# Mutating a minibinder against an Actinomycetes HipA N-terminal domain-containing protein

Target sequence: MTDLEALRRVRGADVYKAGCLAASITRAKGGGTEFAYLPGYSGDPVASTLPVDAAPVISASGSVPAFFAGLLPEGHRLTVLRRAVKTSVNDELSLLLAVGADAPGDVQVYPSADSS

Starting binder: SKKLLKKSMKEQKEIIEKEFKEILEDPKIKTIDDLYVAMYGVKFELKLDVPEILKKFENSEDKAEFIRNFRKDFEKAFDKGEKEFLKKKAQ

This is the structural model for those sequences.
């Protein structure tokens, strides 16, 4: 049985580019997130808006960077996904973890192994 | 090699199709919302296996193609399951 509700307790996500671990997204205090490339990552950027040599990207309360927000389903499918995750507040990281294999091209998002 | 990639993609497609067929046969799935929740649950479970599968491939092009194919197969199965469910409800 899949417990999508448990994704709200996951502290971070691993971001893969072309099958290689490239970056992480972690929860920040205040309900936001931080996107950062792993130290020493030298592959392609996850997205053109997220250059490899840029400083970490901090997203406000409940949000992920726009590239990742764009990976979420739209319309009624998004509504049902929110109900399945049982989020009463904006929690785009939990939604992204539920559907992260839907990324255009070669980006995948998985729960971090150290998230519990 | 390309033969390993094609075999792996075919096996993954068959797993996805089997899981969605089981959802469509489940009497507890009564509404379109029940269907979507179950399909997202299967997607999440199968996604967790992908990193280990990708270790079979030596180059990033094959890994990327597997990931794109996984997504394509899920979207096809999702759309087909939605259509089949709605057709049954119209009976």
């Amino acid at each position: 049985m899949t417990d999508l509700e448990a994704l709200r307790r996951v502290r971070g996500a691993d971001v893969y580019k072309a099958g290689c671990l490239a970056a992480s997204i972690t929860r920040a205090k205040g309900g936001g997130t931080e996107f950062a490339y792993l130290p020493g990552y030298s592959g392609d950027p996850v997205a053109s808006t997220l250059p490899v040599d840029a400083a970490p990207v901090i997203s406000a309360s409940g949000s992920v960077p726009a590239f990742f927000a764009g990976l979420l389903p739209e319309g009624h499918r998004l509504t049902v996904l929110r109900r399945a995750v049982k989020t009463s507040v904006n929690d785009e990281l939990s939604l992204l973890l539920a559907v992260g294999a839907d990324a255009p091209g070669d980006v995948q998002v998985y729960p971090s192994a150290d998230s519990s | 090699s390309k033969k390993l990639l094609k075999k792996s993609m075919k096996e993954q497609k068959e797993i996805i199709e089997k899981e969605f067929k089981e959802i469509l046969e489940d009497p507890k799935i009564k509404t379109i919302d029940d269907l979507y929740v179950a399909m997202y649950g299967v997607k999440f479970e199968l996604k967790l296996d992908v990193p280990e599968i990708l270790k079979k491939f030596e180059n990033s092009e094959d890994k990327a193609e597997f990931i794109r194919n996984f997504r394509k197969d899920f979207e096809k199965a999702f759309d087909k399951g939605e259509k089949e469910f709605l057709k049954k409800k119209a009976q």

All structures and effects below are predictions from a structural model, plausible but not verified by experiment.

## D33I, F44I and P51V

The D33I/F44I/P51V variant was compared with the starting binder, and its predicted binding was worse. All three mutations put branched, nonpolar side chains on the binder's second helix. Neither design could be placed reliably on the target, so contacts could not explain the difference. The starting sequence remained the running best.

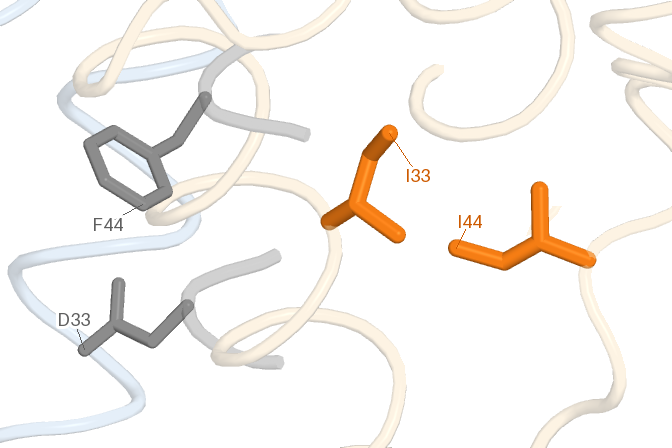
F44I and D33I with the old binder laid onto the new pose, old side chains gray and new ones orange; target residues would be blue, but none is close enough to draw. These views use one predicted model apiece and draw its polar contacts as dashes; a bond that most other predictions lack is treated as absent in the text.

## Y40F and F44Y

Introducing Y40F and F44Y increased the binder's predicted affinity, and this became the running best. The model now found a credible binding position. On the second helix, F40 lay against target P73, R77, L81 and V99, while Y44 met target T2, L4, L7, L97 and A98. These largely nonpolar surfaces suit aromatic rings, but with no reliable earlier pose, I couldn't tell which hydroxyl change mattered.

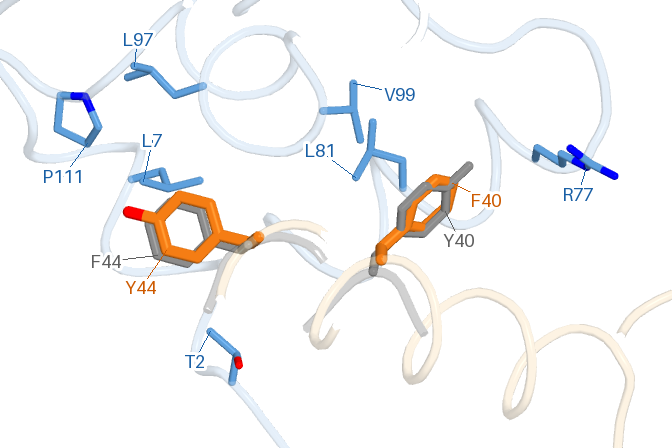
F44Y and Y40F with target T2, L7, R77, L81, L97, V99 and P111.

## K43E and E45D

The complex with K43E and E45D was predicted to be tighter than with the running best, and both were kept. Position 43 traded a salt bridge to target D102 for contact with target V99 and G100, including a hydrogen bond to the G100 backbone. The shorter D45 still hydrogen-bonded to target T2, and binder K47 gained a bond to the V99 backbone. Backbone bonding may have offered more than the salt bridge, since exposed charge pairs often contribute little.

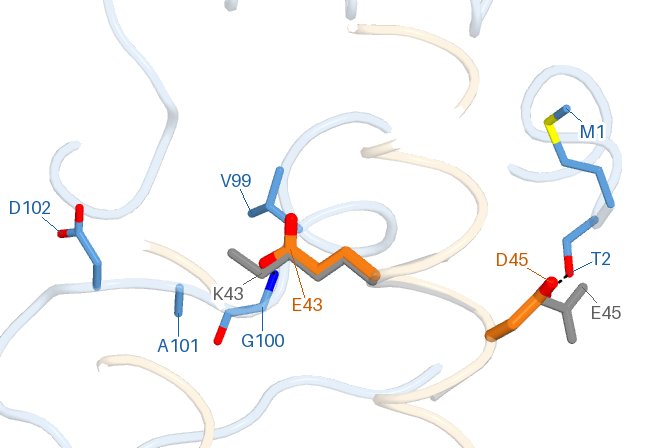
K43E and E45D with target M1, T2, V99, G100, A101 and D102.

## G41A, K47A and L48K

With G41A, K47A and L48K, the modelled hold on the target became much tighter, making this the running best. G41 had only grazed target M1 and L4, whereas alanine, which also favors a helix, nestled against them. K48 made firmer contact with target P111 than leucine had.

K47A gave up hydrogen bonds to the backbone of target L97, V99 and V109, but binder E43 and D45 gained bonds to the backbone of target D102 and T2, respectively. Removing the long lysine perhaps let the helix seat better, though no mutation was tested alone.

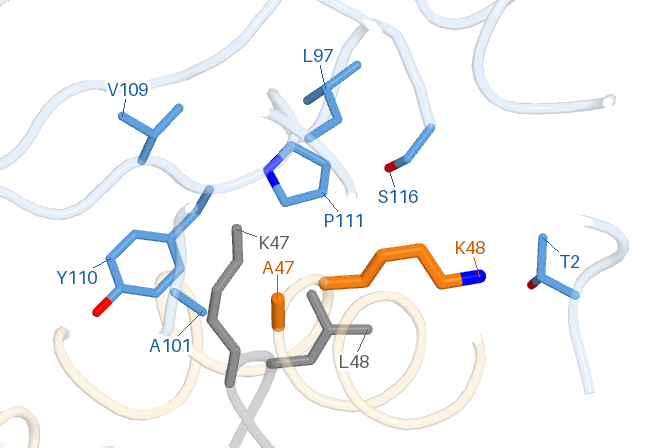
K47A and L48K with target T2, L97, A101, V109, Y110 and P111.

## A41L, Y44I and R71T

The binder with A41L, Y44I and R71T was expected to bind less avidly than the running best and was dropped. L41 spread further over the target's N-terminus, but I44 lost tyrosine's contacts with target T2, L97 and P111. On the third helix, T71 lacked arginine's hydrogen bonds to the backbone of target A103 and G105. Either shortened side chain, or the bulkier residue at 41, could have been responsible.

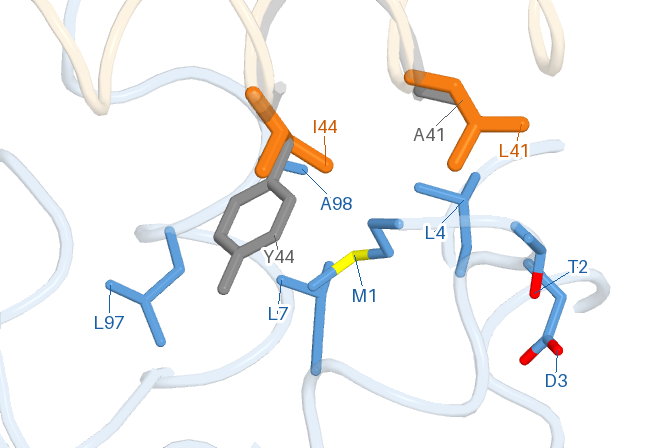
Y44I and A41L with target M1, T2, D3, L4, L7, L97 and A98.

## I67L and F78K

Against the running best, the I67L/F78K variant was predicted to bind worse, so it was set aside. On the third helix, L67 kept target Q108 and added Y110. Position 78 swapped an aromatic ring resting on target R77 for a salt bridge to target D102, and binder F74 lost touch with D102. The new charge pair may have been a poor exchange for that packing.

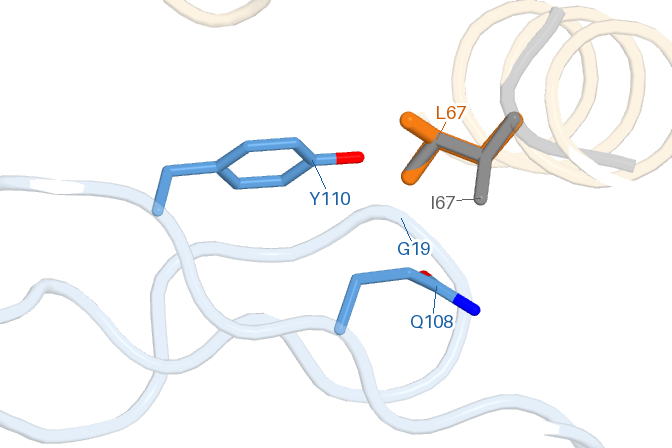
I67L with target G19, Q108 and Y110.

## A41L, D45S and F70Y

Introducing A41L, D45S and F70Y lowered the computed affinity, and the running best stood. L41 added target D3, but S45 lost aspartate's hydrogen bonds to target T2, and Y70 only brushed target A101, where phenylalanine had sat snugly. Binder Y44 also slipped off target T2 and L97. Both variants carrying L41 had lost ground, hinting that a small residue fits better there.

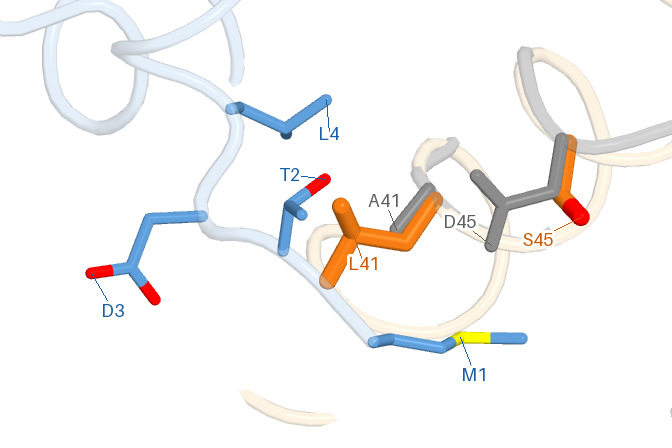
A41L and D45S with target M1, T2, D3 and L4.

## Y36F and Y44W

The complex bearing Y36F and Y44W was predicted to be far looser than with the running best, and neither was kept. F36 touched the same target residues as tyrosine: H76, R77 and V80. W44 moved toward target L4 and V10 and away from L97 and P111, while neighboring binder D45 lost its bond to the target T2 backbone. The oversized indole was my main suspect, although the missing hydroxyl at 36 could also have mattered.

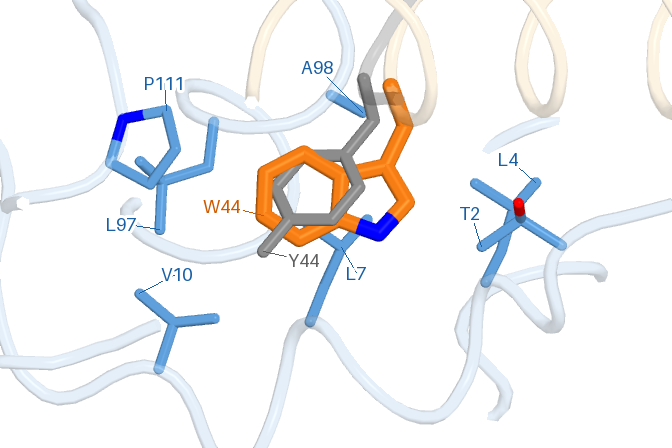
Y44W with target T2, L4, L7, V10, L97, A98 and P111.

## F40Y, E43K and A47K

F40Y, E43K and A47K together made the modelled grip much looser and were discarded. Each restored a starting residue. Y40 lost target L4 and P73, K43 bonded to the backbone of target V99 instead of D102, and K47 reached the target L97 backbone. Farther along the binder, L54 and K63 lost target Y16 and G19. Two long lysines a helical turn apart may have disturbed the overall seating.

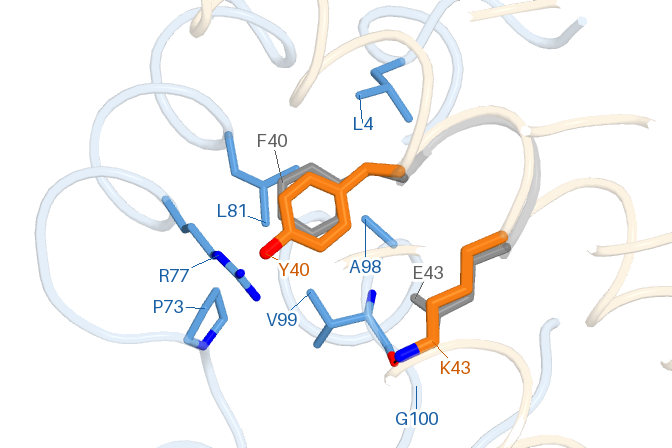
F40Y and E43K with target L4, P73, R77, L81, V99 and G100.

## A47V and K48Y

The binder with A47V and K48Y was expected to bind far less avidly than the running best, which was retained. V47 pressed on target A101 and Y110, which alanine had just skimmed, and Y48 kept target P111. However, binder E43 lost its bond to the target D102 backbone, and binder Y44 lost target L97. Extra bulk here plausibly displaced the neighbors.

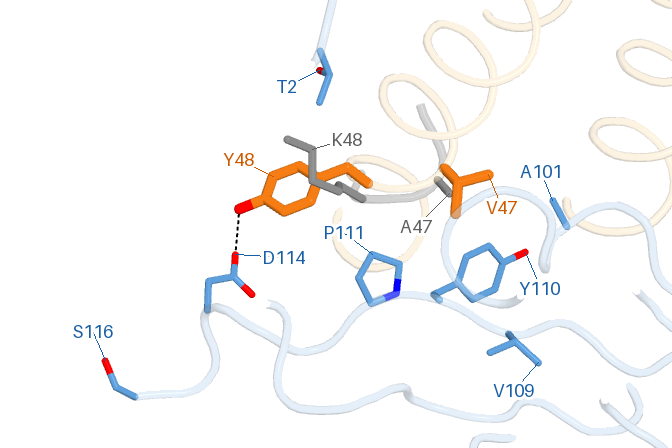
A47V and K48Y with target T2, A101, V109, Y110 and P111.

## V37I and K48M

The V37I/K48M variant was predicted to bind far worse than the running best and went no further. Both residues widened their reach: I37 added target V80 to A84, and M48 added target Y110 to P111. Meanwhile, binder A41 lost target L4, and E43 again lost its bond to the target D102 backbone. More nonpolar contact apparently did not mean a better fit, though these shifts hardly explained so large a drop.

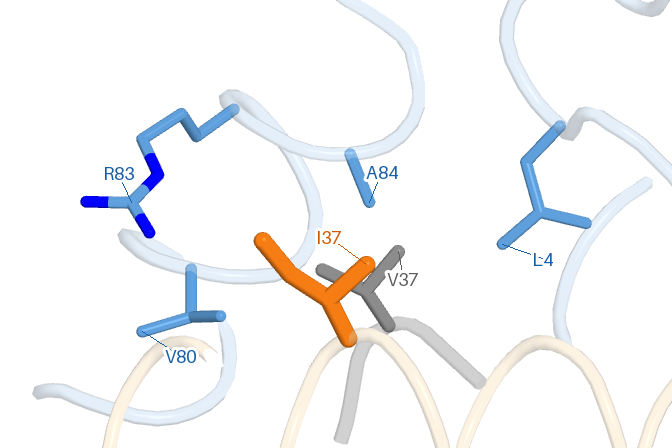
V37I with target L4, V80, R83 and A84.

## D33V, P51F and F74M

Introducing D33V, P51F and F74M sharply reduced predicted affinity, leaving the running best unchanged. The model could no longer place the binder reliably. D33 had hydrogen-bonded to target H76 and formed a salt bridge with target R83, neither of which a valine side chain can do. That was a plausible cause, but P51 had rested on target Y110 and F74 on target D102, so those changes were suspects too.

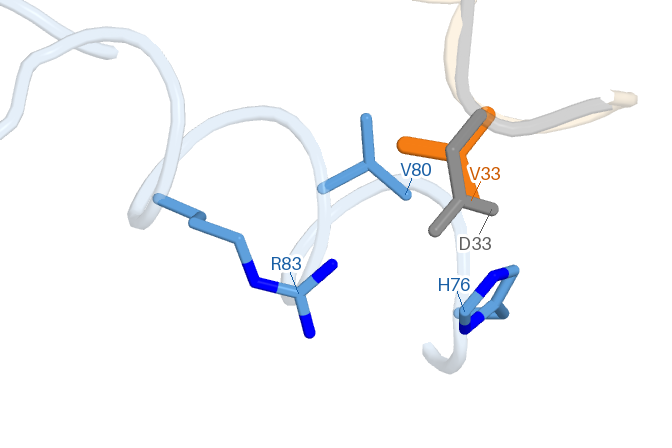
D33V, with the variant laid onto the earlier design's pose, beside target H76, V80 and R83.

## F40Y, E43Q and D45E

The complex with F40Y, E43Q and D45E was predicted to be about as tight as with the running best, so they were not adopted. Y40 kept target L81 and V99 but lost L4, P73 and R77. Q43 removed the like-charge pairing with target D102 and bonded to the target V99 backbone, while E45 still hydrogen-bonded to target T2. Gains and losses may have cancelled, and Y40 alone seemed unlikely to explain the earlier drop with the two lysines.

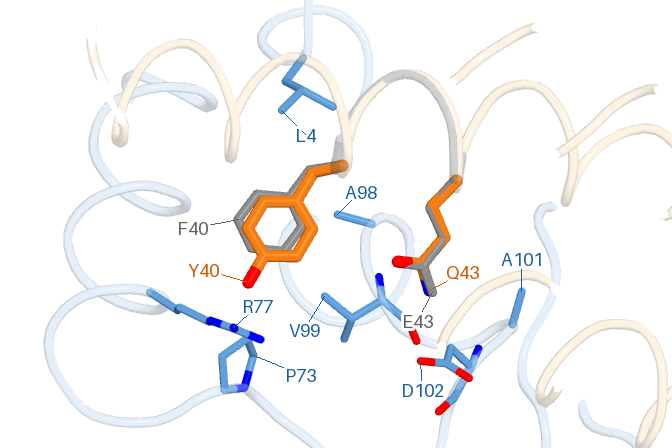
F40Y and E43Q with target L4, P73, R77, V99, A101 and D102.

## I67F, F70Y and D79E

With I67F, F70Y and D79E, the computed hold became much looser, and the variant was dropped. F67 extended beyond target Q108 to Y16, G19 and Y110, while binder R71 lost Q108, as it had with L67. Y70 again made only glancing contact with target A101, and E79 lost aspartate's faint contact with target R77. Crowding at 67 or the hydroxyl at 70 may have unsettled the third helix.

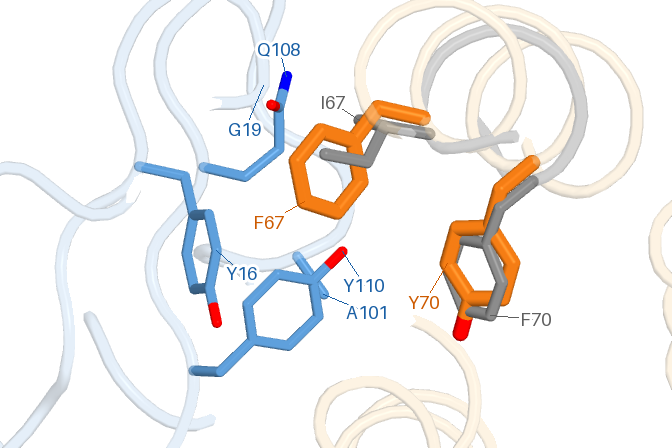
I67F and F70Y with target Y16, G19, A101, Q108 and Y110.

## A64W, R71K and F74Y

The binder with A64W, R71K and F74Y was expected to bind more avidly and became the running best. Alanine had scarcely reached target A18 and G19, whereas W64 lay against target A18 and D106. K71 preserved the bonds to the backbone of target A103 and G105, Y74 stayed on target D102, and binder E43 gained a bond to the target A101 backbone. Tryptophan filling spare room was an appealing explanation, but it was not isolated.

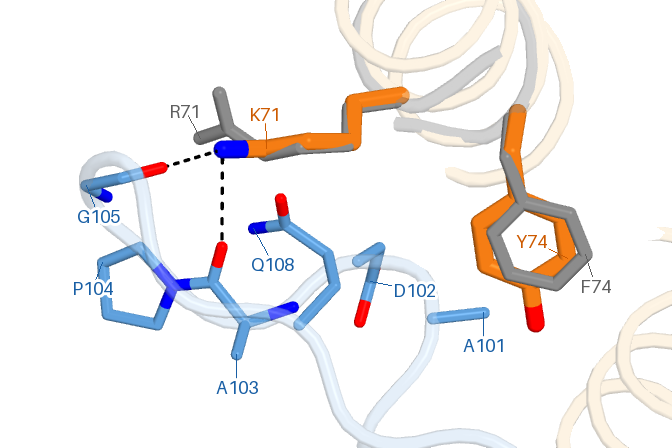
R71K and F74Y with target A101, D102, A103, P104, G105 and Q108.

## P51R, K71A and E75K

The P51R/K71A/E75K variant was predicted to bind about as well as the running best, which stayed in place. R51 left target Y110 and hydrogen-bonded to the backbone of target P111 and S112. A71 gave up the bonds to target A103 and G105, while K75 removed a negative charge near target D102. The bonds from 71 therefore looked dispensable, at least with possible compensation elsewhere.

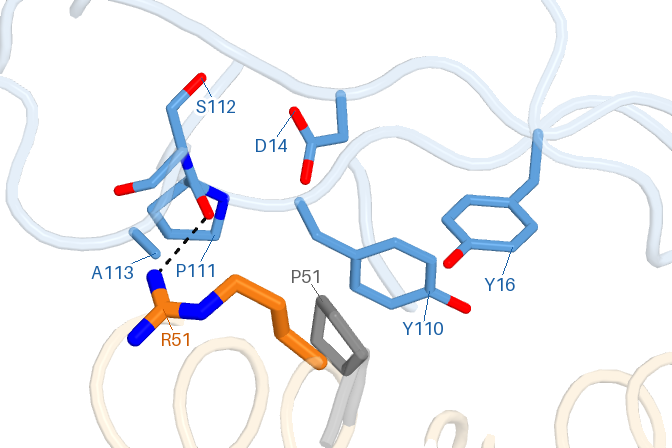
P51R with target D14, Y16, Y110, P111, S112 and A113.

## M39Q and E43N

Introducing M39Q and E43N left predicted affinity essentially unchanged, and they were not carried forward. Position 39 had no lasting target contact either way. N43 kept the bond to the target A101 backbone and shed both the bond and the charge repulsion with target D102. Together with Q43, this suggested that backbone hydrogen bonding mattered more here than negative charge.

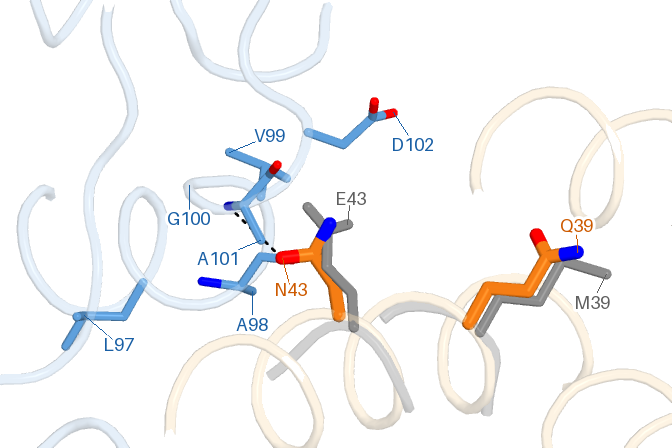
E43N and M39Q with target L97, A98, V99, G100, A101 and D102.

## D33N, K71R and Y74S

The complex bearing D33N, K71R and Y74S was predicted to be looser than with the running best and was discarded. N33 kept its hydrogen bond to target H76 but lost the salt bridge to target R83. R71 retained the backbone bonds, while little S74 hardly reached target D102, and binder E43 lost target V99 and A101. Since R71 had served in earlier running bests, the missing charge or ring seemed the likelier cause.

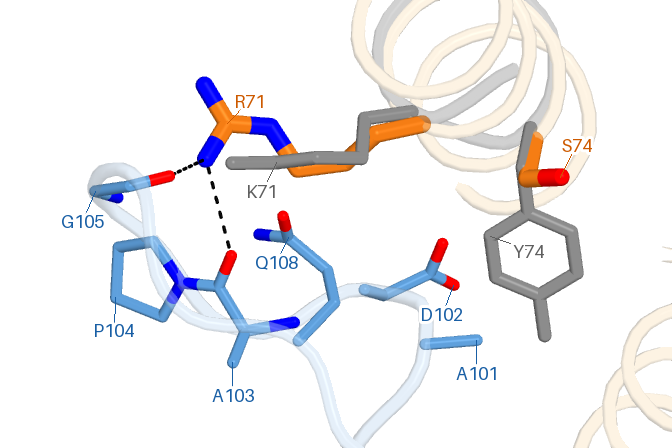
K71R and Y74S with target A101, D102, A103, P104, G105 and Q108.

## The overall best design and what the predictions favor

The best design was the A64W/R71K/F74Y variant, which also inherited Y40F, G41A, K43E, F44Y, E45D, K47A and L48K. It had a confidently modelled interface and was predicted to bind far better than the start.

Final binder: SKKLLKKSMKEQKEIIEKEFKEILEDPKIKTIDDLYVAMFAVEYDLAKDVPEILKKFENSEDKWEFIRNFKKDYEKAFDKGEKEFLKKKAQ

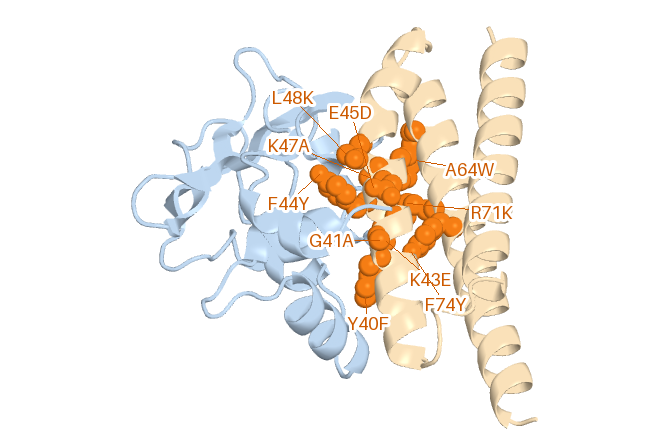
The final complex, with the target pale blue, the binder pale orange and side chains that differ from the start as orange spheres.

Mutations always came in groups, so individual preferences remain inferences. On the binder's second helix, the predictions favor an aromatic core: phenylalanine at 40 against target L81 and V99, and tyrosine at 44 against target L7, L97 and P111. Around it, they favor alanine at 41 and 47, and lysine at 48 beside target P111. The favored polar anchors are aspartate at 33 for target H76 and R83, an acid at 45 for target T2, and an acid or amide at 43 for the backbone around target V99 to D102.

On the third helix, they favor tryptophan at 64 against target A18 and D106, isoleucine at 67 against Q108, and aromatic rings at 70, 74 and 78 against A101, D102 and R77, respectively. Lysine or arginine at 71 can bond to the target's loop backbone, but seems replaceable.

The predictions argue against extra bulk at binder positions 37, 41, 44, 47 and 67, nonpolar or aromatic residues at 48, tyrosine at 70, and removing the acid at 33. Adding lysine just to pair with target D102 also looks unpromising: a close fit that preserves neighboring contacts appears to count for more.